# Mutating a nanobody against a DUF4258 protein

The target is a DUF4258 domain-containing protein from Candidatus Woesebacteria.

Target sequence: MERNYGGVIWTNHALERLNQRNITQRDAWATFQHPDQSRYAKTKGTWIFYKTYGNEKYEVVGKKNERGEWIIMTVWSRPVYGEERKAVVHVPFWLKILRKIFGVR

Starting nanobody, numbered sequentially: QVKLEESGGGLVQAGGSLRLSCAASGSTLSIYGMGWFRQAPGKEREFVADINWDDGSTYYADSVKGRFTIYRDNYKNTVYLQMNSLKPEDTAVYYCNAFDVSDANGYWGQGTQVTVSS

Predicted complex (target, then binder):
């Protein structure tokens, strides 16, 4: 696992969490780059990116530094249950567009 | 500038229970998560459990699932580890850990000894 990966900077803490949770750096990066949902945590000054992989939901926390570079601060995962689980579903193209616009908000 | 204070360790017979506490003080607004690690003599420090401070989700090492429960106090910066069905293999110094997103630092407590006798 690398401190510079996928065009973003990873803290030592984030890399340690990947190892503890058995999350690949590739999957955490994909959660950052292509999230199912994102939000801004105003009180902490961070962005939070979410992506569900089968039975697990990944959470990647990032913030920009003064030079506009993204820093991945930490990574989390939790099991998902029932209807939250990501099933094998064919998603129409226009729905993918709506999700992208909605997630950027 | 986060200080962590563990308590609740001690000597207990196999099959018994203990509850560990860790109180965070200082500049705690940016804490994103808190948890527990442990280290037995001659072994590497290993992850036990943690809790996400934002949404309350928890994660456990396989060796403690079903026996240990981590939870937080809603009104304090305190995390608890309820340890049930204790085994001699759980004997270790237990360390509290907190992650602060403002400075990207992990903070550690001084540790509390848990000893499980047969």
């Amino acid at each position: 696992m690398e401190r510079n990966y996928g065009g973003v900077i990873w803290t030592n803490h984030a890399l340690e969490r990947l190892n503890q949770r058995n999350i690949t750096q590739r999957d955490a990066w994909a959660t950052f780059q292509h999230p199912d949902q994102s939000r801004y945590a105003k009180t902490k000054g961070t962005w939070i990116f979410y992506k569900t992989y089968g039975n697990e939901k990944y959470e990647v926390v990032g913030k920009k530094n003064e030079r506009g570079e993204w820093i991945i601060m930490t990574v989390w995962s939790r099991p998902v249950y029932g209807e939250e689980r990501k099933a094998v579903v064919h998603v129409p193209f226009w729905l993918k567009i709506l999700r992208k616009i909605f997630g950027v908000r | 500038q986060v200080k962590l204070e563990e308590s609740g360790g001690g000597l207990v017979q196999a099959g018994g229970s203990l509850r560990l506490s860790c109180a965070a003080s200082g500049s705690t607004l940016s804490i994103y998560g808190m948890g527990w690690f442990r280290q037995a003599p001659g072994k590497e420090r290993e992850f036990v459990a943690d809790i996400n401070w934002d949404d309350g989700s928890t994660y456990y090492a396989d060796s403690v699932k079903g026996r240990f429960t981590i939870y937080r106090d809603n009104y304090k910066n305190t995390v608890y580890l309820q340890m049930n069905s204790l085994k001699p293999e759980d004997t270790a110094v237990y360390y509290c850990n907190a992650f602060d997103v403002s400075d990207a630092n992990g903070y550690w407590g001084q540790g509390t000894q848990v000893t499980v006798s047969s």

All structures and binding effects here are computed, and only experiments could confirm them.

## Step 1: G33L, D54N and F99V

What happens with G33L in CDR1, D54N in CDR2 and F99V in CDR3?

Prediction: The variant is less likely to bind, by the model, so the starting design remains the incumbent. Originally, binder G33 grazes target W76, D54 forms a salt bridge with target R39, and F99 rests against target H13, M73 and T74. The variant cannot be placed reliably. Lost charge or aromatic surface may matter, but no mutation can be singled out.

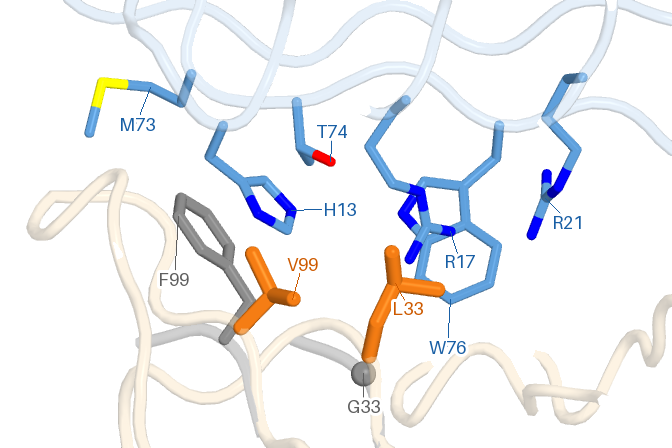
F99V and G33L overlaid on the earlier pose, with old side chains gray, new ones orange, and target H13, R17, R21, M73, T74 and W76 blue. Throughout, dashed lines are the polar contacts of just the one model drawn; the text follows the consensus of the predictions, so the two can differ.

## Step 2: D50I

How does the CDR2 mutation D50I fare?

Prediction: Binding is less likely in the model, and the incumbent stays. Binder D50 pairs with target R21 and lies against target W76. Isoleucine cannot form a salt bridge, a plausible cause, although its own contacts are uncertain.

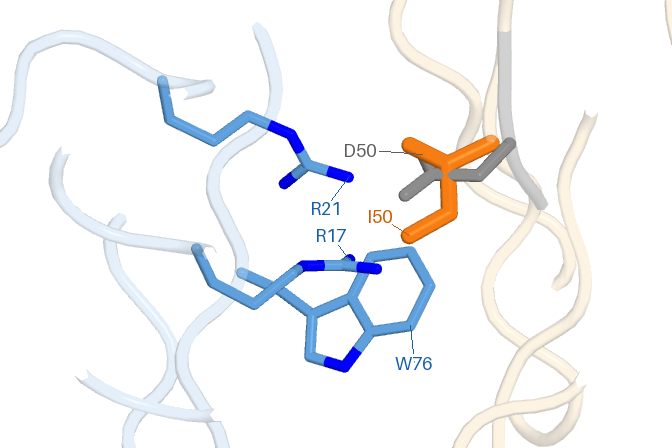
D50I overlaid on the earlier pose, with target R17, R21 and W76.

## Step 3: G33R

What does G33R do in CDR1?

Prediction: The model finds this variant less likely to bind, so it is dropped. Glycine only brushes target W76, and no dependable arrangement emerges for arginine. Its length and positive charge may suit a site near target R17 and R21 poorly.

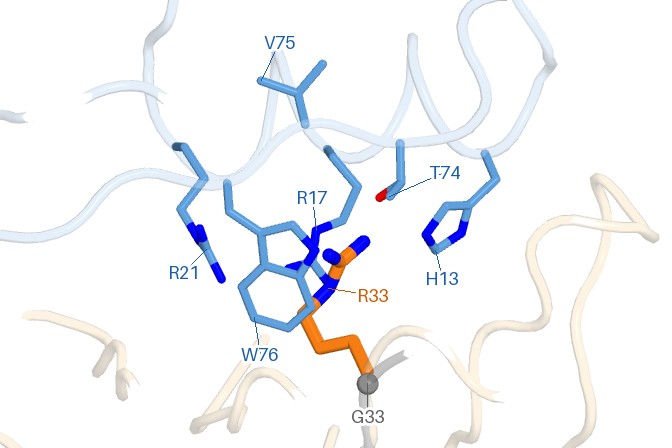
G33R overlaid on the earlier pose, among target H13, R17, R21 and W76.

## Step 4: S57R, Y59R and V101M

What follows from S57R and Y59R in CDR2, with V101M in CDR3?

Prediction: Together they make binding less likely, by the model, and none is kept. In the incumbent, S57 meets target R78, Y59 meets target R21, and V101 meets target K44 and T46. Repulsion between arginines is a reasonable guess, but the variant's placement is unclear and methionine could also contribute.

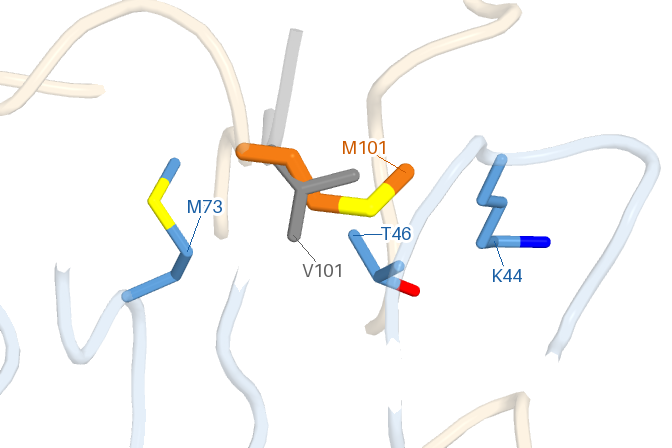
V101M overlaid on the earlier pose, beside target K44, T46 and M73.

## Step 5: G33E

What does G33E do in CDR1?

Prediction: This design is far more likely to bind, by the model, and becomes the incumbent. Where glycine offers almost nothing, glutamate forms a salt bridge with target R17 and hydrogen bonds with target H13, T74 and W76, also packing against the histidine and tryptophan. Binder V101 gains contact with target M73, while binder Y32 loses target W76.

Since leucine, in combination, and arginine both fare poorly here, filling space seems insufficient. The likely advantage is a carboxylate that accepts hydrogen bonds and complements the positive charge nearby.

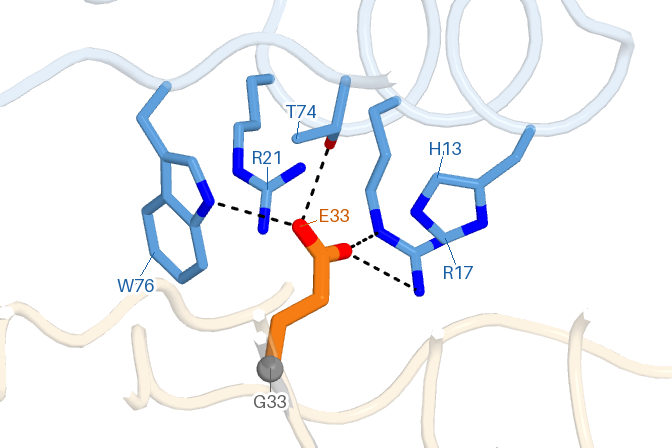
G33E with target H13, R17, R21, T74 and W76, the old binder overlaid on the new pose.

## Step 6: W53L

How does the design respond to W53L in CDR2?

Prediction: Binding becomes more likely in the model, and W53L is carried forward. Neither tryptophan nor the smaller leucine keeps a steady hold on the target. Binder E33 shifts its packing from target H13 to T74, but the contacts do not clearly explain the gain.

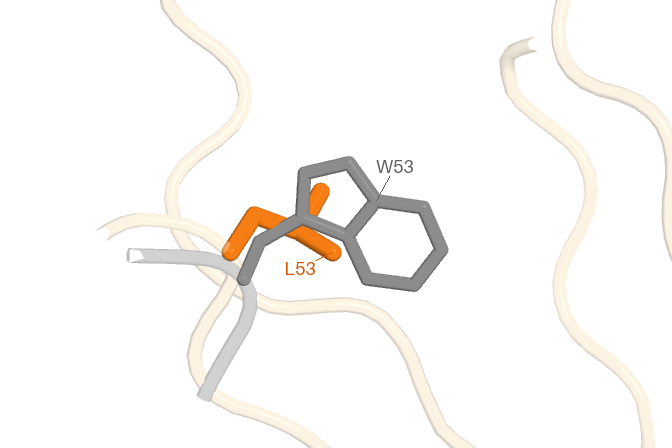
W53L, with no target residue near enough to draw.

## Step 7: S30G, D103S and A104G

What comes of S30G in CDR1, with D103S and A104G in CDR3?

Prediction: The model rates the combination more likely to bind, making it the incumbent. Binder position 30 still skims target K44, the new serine just reaches target M73, and position 104 keeps a light touch on M73 while leaving target T11.

Clearer changes occur elsewhere. Binder S102 gains a hydrogen bond to the backbone of target K44, V101 reaches target V61, and Y59 reaches target Q20. Smaller residues may let the loops settle closer, though this step cannot apportion the credit.

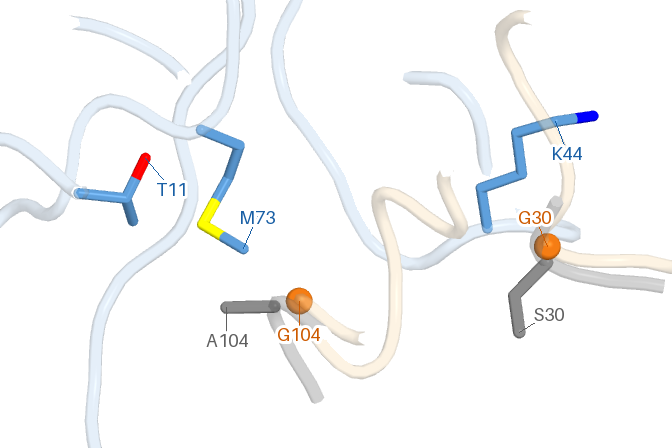
A104G and S30G, with target T11, K44 and M73.

## Step 8: D50L

What is the effect of D50L in CDR2?

Prediction: The variant is far less likely to bind, by the model, and aspartate stays. Binder D50 now forms salt bridges with target R17 and R21 and touches W76. Leucine instead lies against target N12 and H13, while binder F47 loses target Q20 and binder F99 loses target M73. As with D50I, a hydrophobic side chain seems unable to replace the charge.

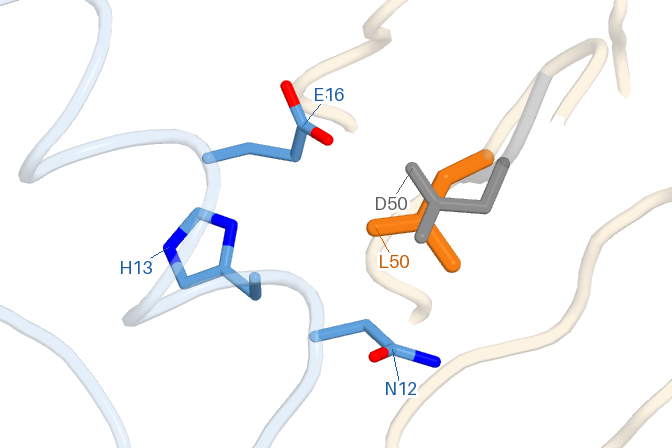
D50L with target N12, H13 and E16, the old binder overlaid on the new pose.

## Step 9: E33G, N52L and D55T

How does E33G in CDR1 fare alongside N52L and D55T in CDR2?

Prediction: Modelled binding is much less likely, so the incumbent holds. Glycine gives up binder E33's polar network. Leucine still touches target W76 but lacks asparagine's hydrogen bond to target E59, and threonine loses the salt bridge to target R78. Binder Y32 also parts from target K44 and I48, while binder D54 switches from target R39 to K44. Step 5 makes glutamate's removal a likely contributor, without clearing the other mutations.

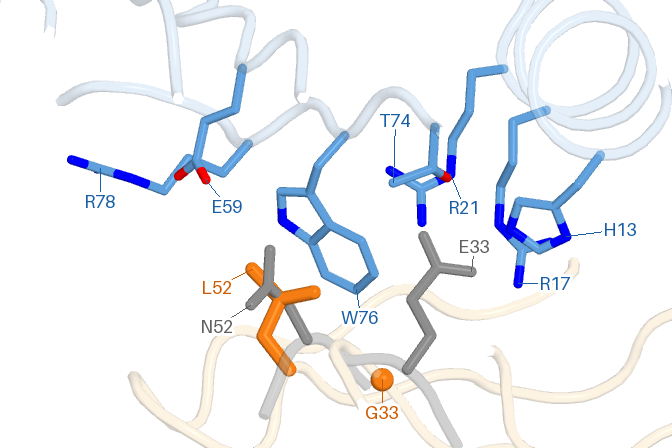
E33G and N52L, with target H13, R17, R21, E59, T74, W76 and R78.

## Step 10: L29F

What happens with L29F in CDR1?

Prediction: Binding is about equally likely in the model, and leucine remains. Either residue hydrogen-bonds to target K44 through its own backbone, which may explain why the side-chain swap matters little.

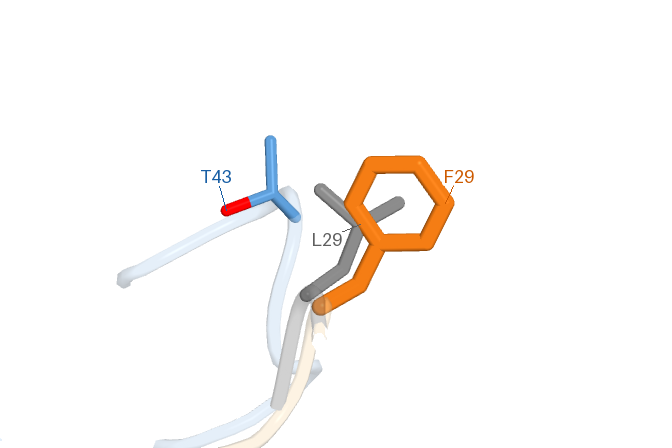
L29F beside target T43.

## Step 11: G104P

What does G104P do in CDR3?

Prediction: By the model, it leaves the design far less likely to bind, and it is discarded. Glycine's faint contact with target M73 disappears. Binder V101 also loses target V61 and M73, and binder S102 loses its hydrogen bond to the backbone of target K44, though binder F99 gains target T74. Proline restricts the backbone and probably bends its neighbors out of position.

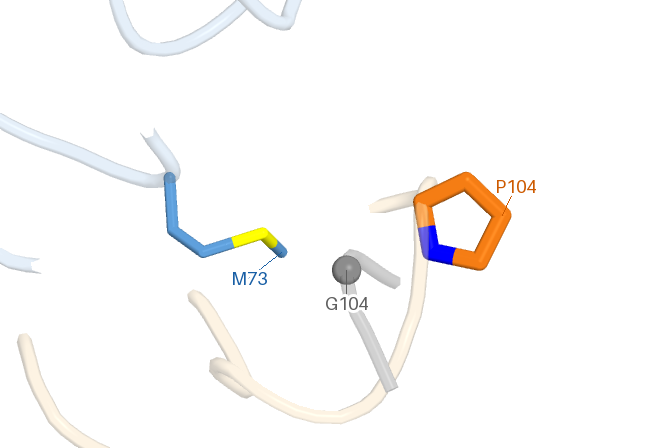
G104P beside target M73.

## Step 12: Y32A, E33V and F99Y

What follows from Y32A and E33V in CDR1, with F99Y in CDR3?

Prediction: The model makes binding far less likely, leaving the incumbent in place. Binder Y32 spreads across target K44, I48, E59, V61 and T74 and hydrogen-bonds to E59, whereas alanine retains only K44. Valine touches target W76 but has none of glutamate's polar bonds. The new tyrosine adds a hydrogen bond to the backbone of target M73, apparently too little to compensate, although its separate effect is unknown.

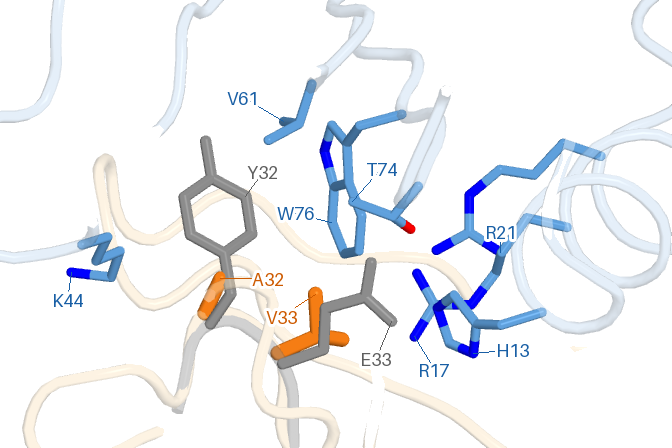
E33V and Y32A, with target H13, R17, R21, K44, V61, T74 and W76.

## Step 13: Y59K

How does the CDR2 mutation Y59K fare?

Prediction: The variant is about as likely to bind as the incumbent, by the model, and is not adopted. Tyrosine lies against target Q20 and R21 and hydrogen-bonds to the Q20 backbone. Lysine instead meets target W76 and hydrogen-bonds to target S77, while binder D50 picks up a bond to target Q20. The new contacts may roughly offset the lost ones.

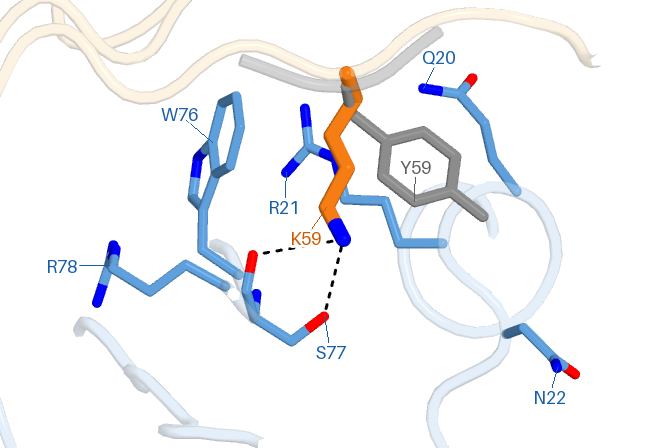
Y59K among target Q20, R21, N22, W76, S77 and R78.

## Step 14: G104A

What does G104A do in CDR3?

Prediction: The modelled likelihood of binding hardly moves, and glycine stays. Both residues graze target M73, with alanine also brushing target T11. This reversal suggests that step 7 owes more to S30G, D103S or both, and that the trouble in step 11 comes from proline rather than from losing glycine.

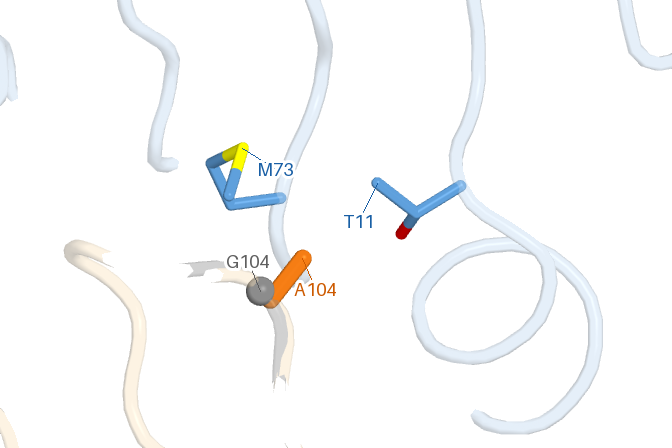
G104A beside target T11 and M73.

## Step 15: D55S

What is the effect of D55S in CDR2?

Prediction: Binding is roughly as likely as before in the model, so aspartate remains. Binder D55 forms a salt bridge with target R78 but sits near the like charge of target E59. Serine only brushes E59, and binder S57 loses its hydrogen bond to target R78. Removing attraction and repulsion together may leave little net change.

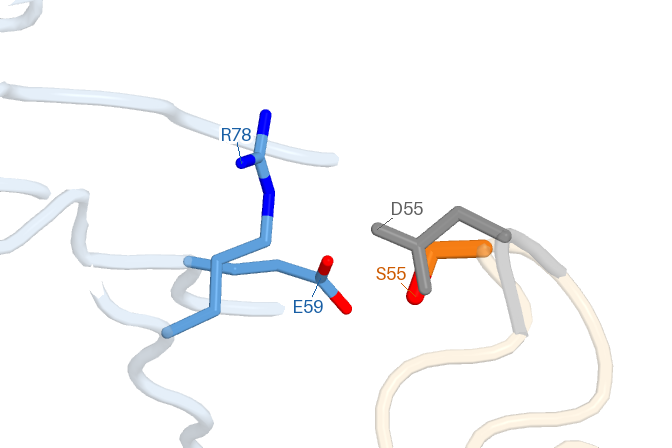
D55S with target E59 and R78.

## Step 16: I51L

How does the design respond to I51L in CDR2?

Prediction: The model finds the two designs similarly likely to bind, and the incumbent stands. Both hydrophobic side chains make only glancing contact with target W76, so little appears to depend on their branching.

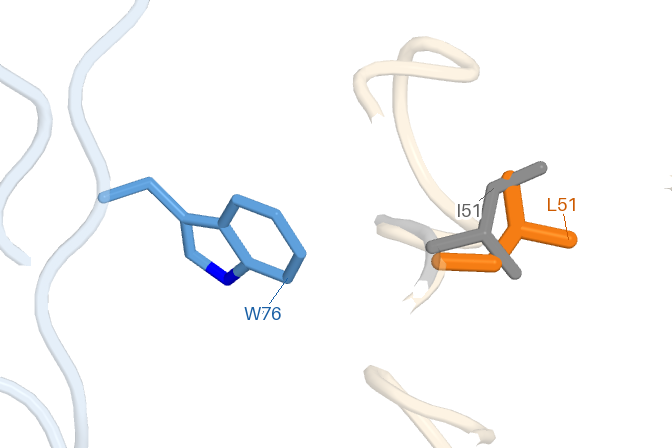
I51L beside target W76.

## Step 17: E33Y, D50I and S102T

What comes of E33Y in CDR1, D50I in CDR2 and S102T in CDR3?

Prediction: This variant is far less likely to bind, by the model, and is set aside. In the incumbent, E33 and D50 both pair with target R17 and R21, while S102 makes backbone-mediated hydrogen bonds with target K44 and K63. No trustworthy complex emerges for the variant. Losing both carboxylates is a likely cause, consistent with earlier steps, but threonine's share is unknown.

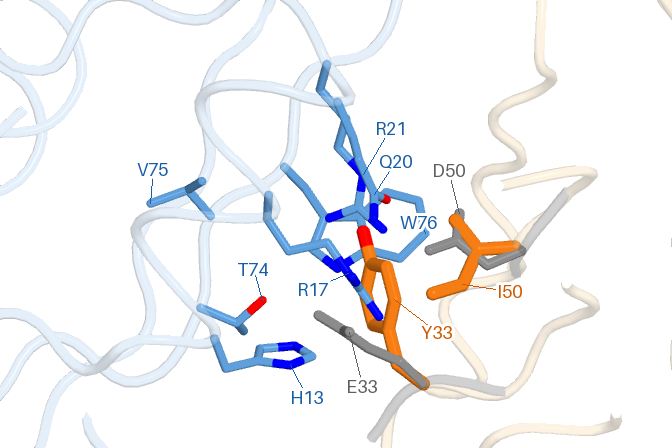
E33Y and D50I overlaid on the earlier pose, among target H13, R17, Q20, R21, T74 and W76.

## The resulting design

The best design comes from step 7 and carries S30G, G33E, W53L, D103S and A104G. By the model, it is far more likely to bind than the start, and its interface is predicted with confidence.

Final sequence: QVKLEESGGGLVQAGGSLRLSCAASGSTLGIYEMGWFRQAPGKEREFVADINLDDGSTYYADSVKGRFTIYRDNYKNTVYLQMNSLKPEDTAVYYCNAFDVSSGNGYWGQGTQVTVSS

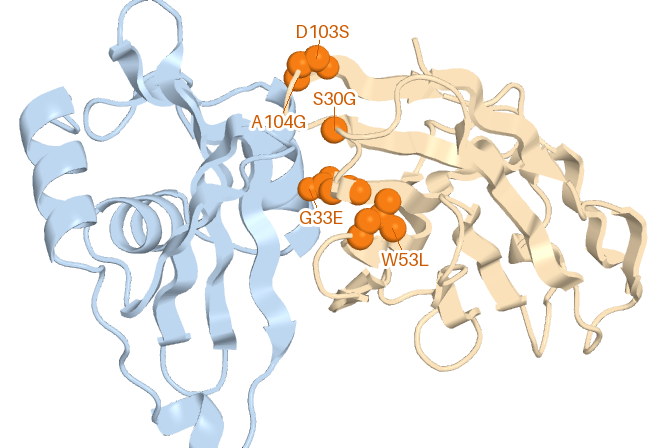
The final complex, with the target pale blue, the binder pale orange and side chains that differ from the start as orange spheres.

## What this target wants from a binder

Above all, the predictions favor acidic side chains at binder positions 33 and 50, facing target R17 and R21 beside W76. Single mutations support both, and glutamate at 33 also hydrogen-bonds to target H13, T74 and W76.

Around them, the favored design places tyrosine at 32 against target I48, E59 and V61, phenylalanine at 99 against target H13 and M73, and valine at 101 against target T46 and V61. Binder N52 hydrogen-bonds to target E59, and binder D54 pairs with target R39. These positions change only in combinations, so their individual needs are less certain.

The predictions also favor leucine over tryptophan at binder position 53, and glycine or alanine at 104, which seem to let S102 reach target K44. Binder positions 29, 51, 55 and 59 tolerate the single swaps tried. The changes to avoid are a branched hydrophobic residue at 50, arginine or loss of the acid at 33, and proline at 104.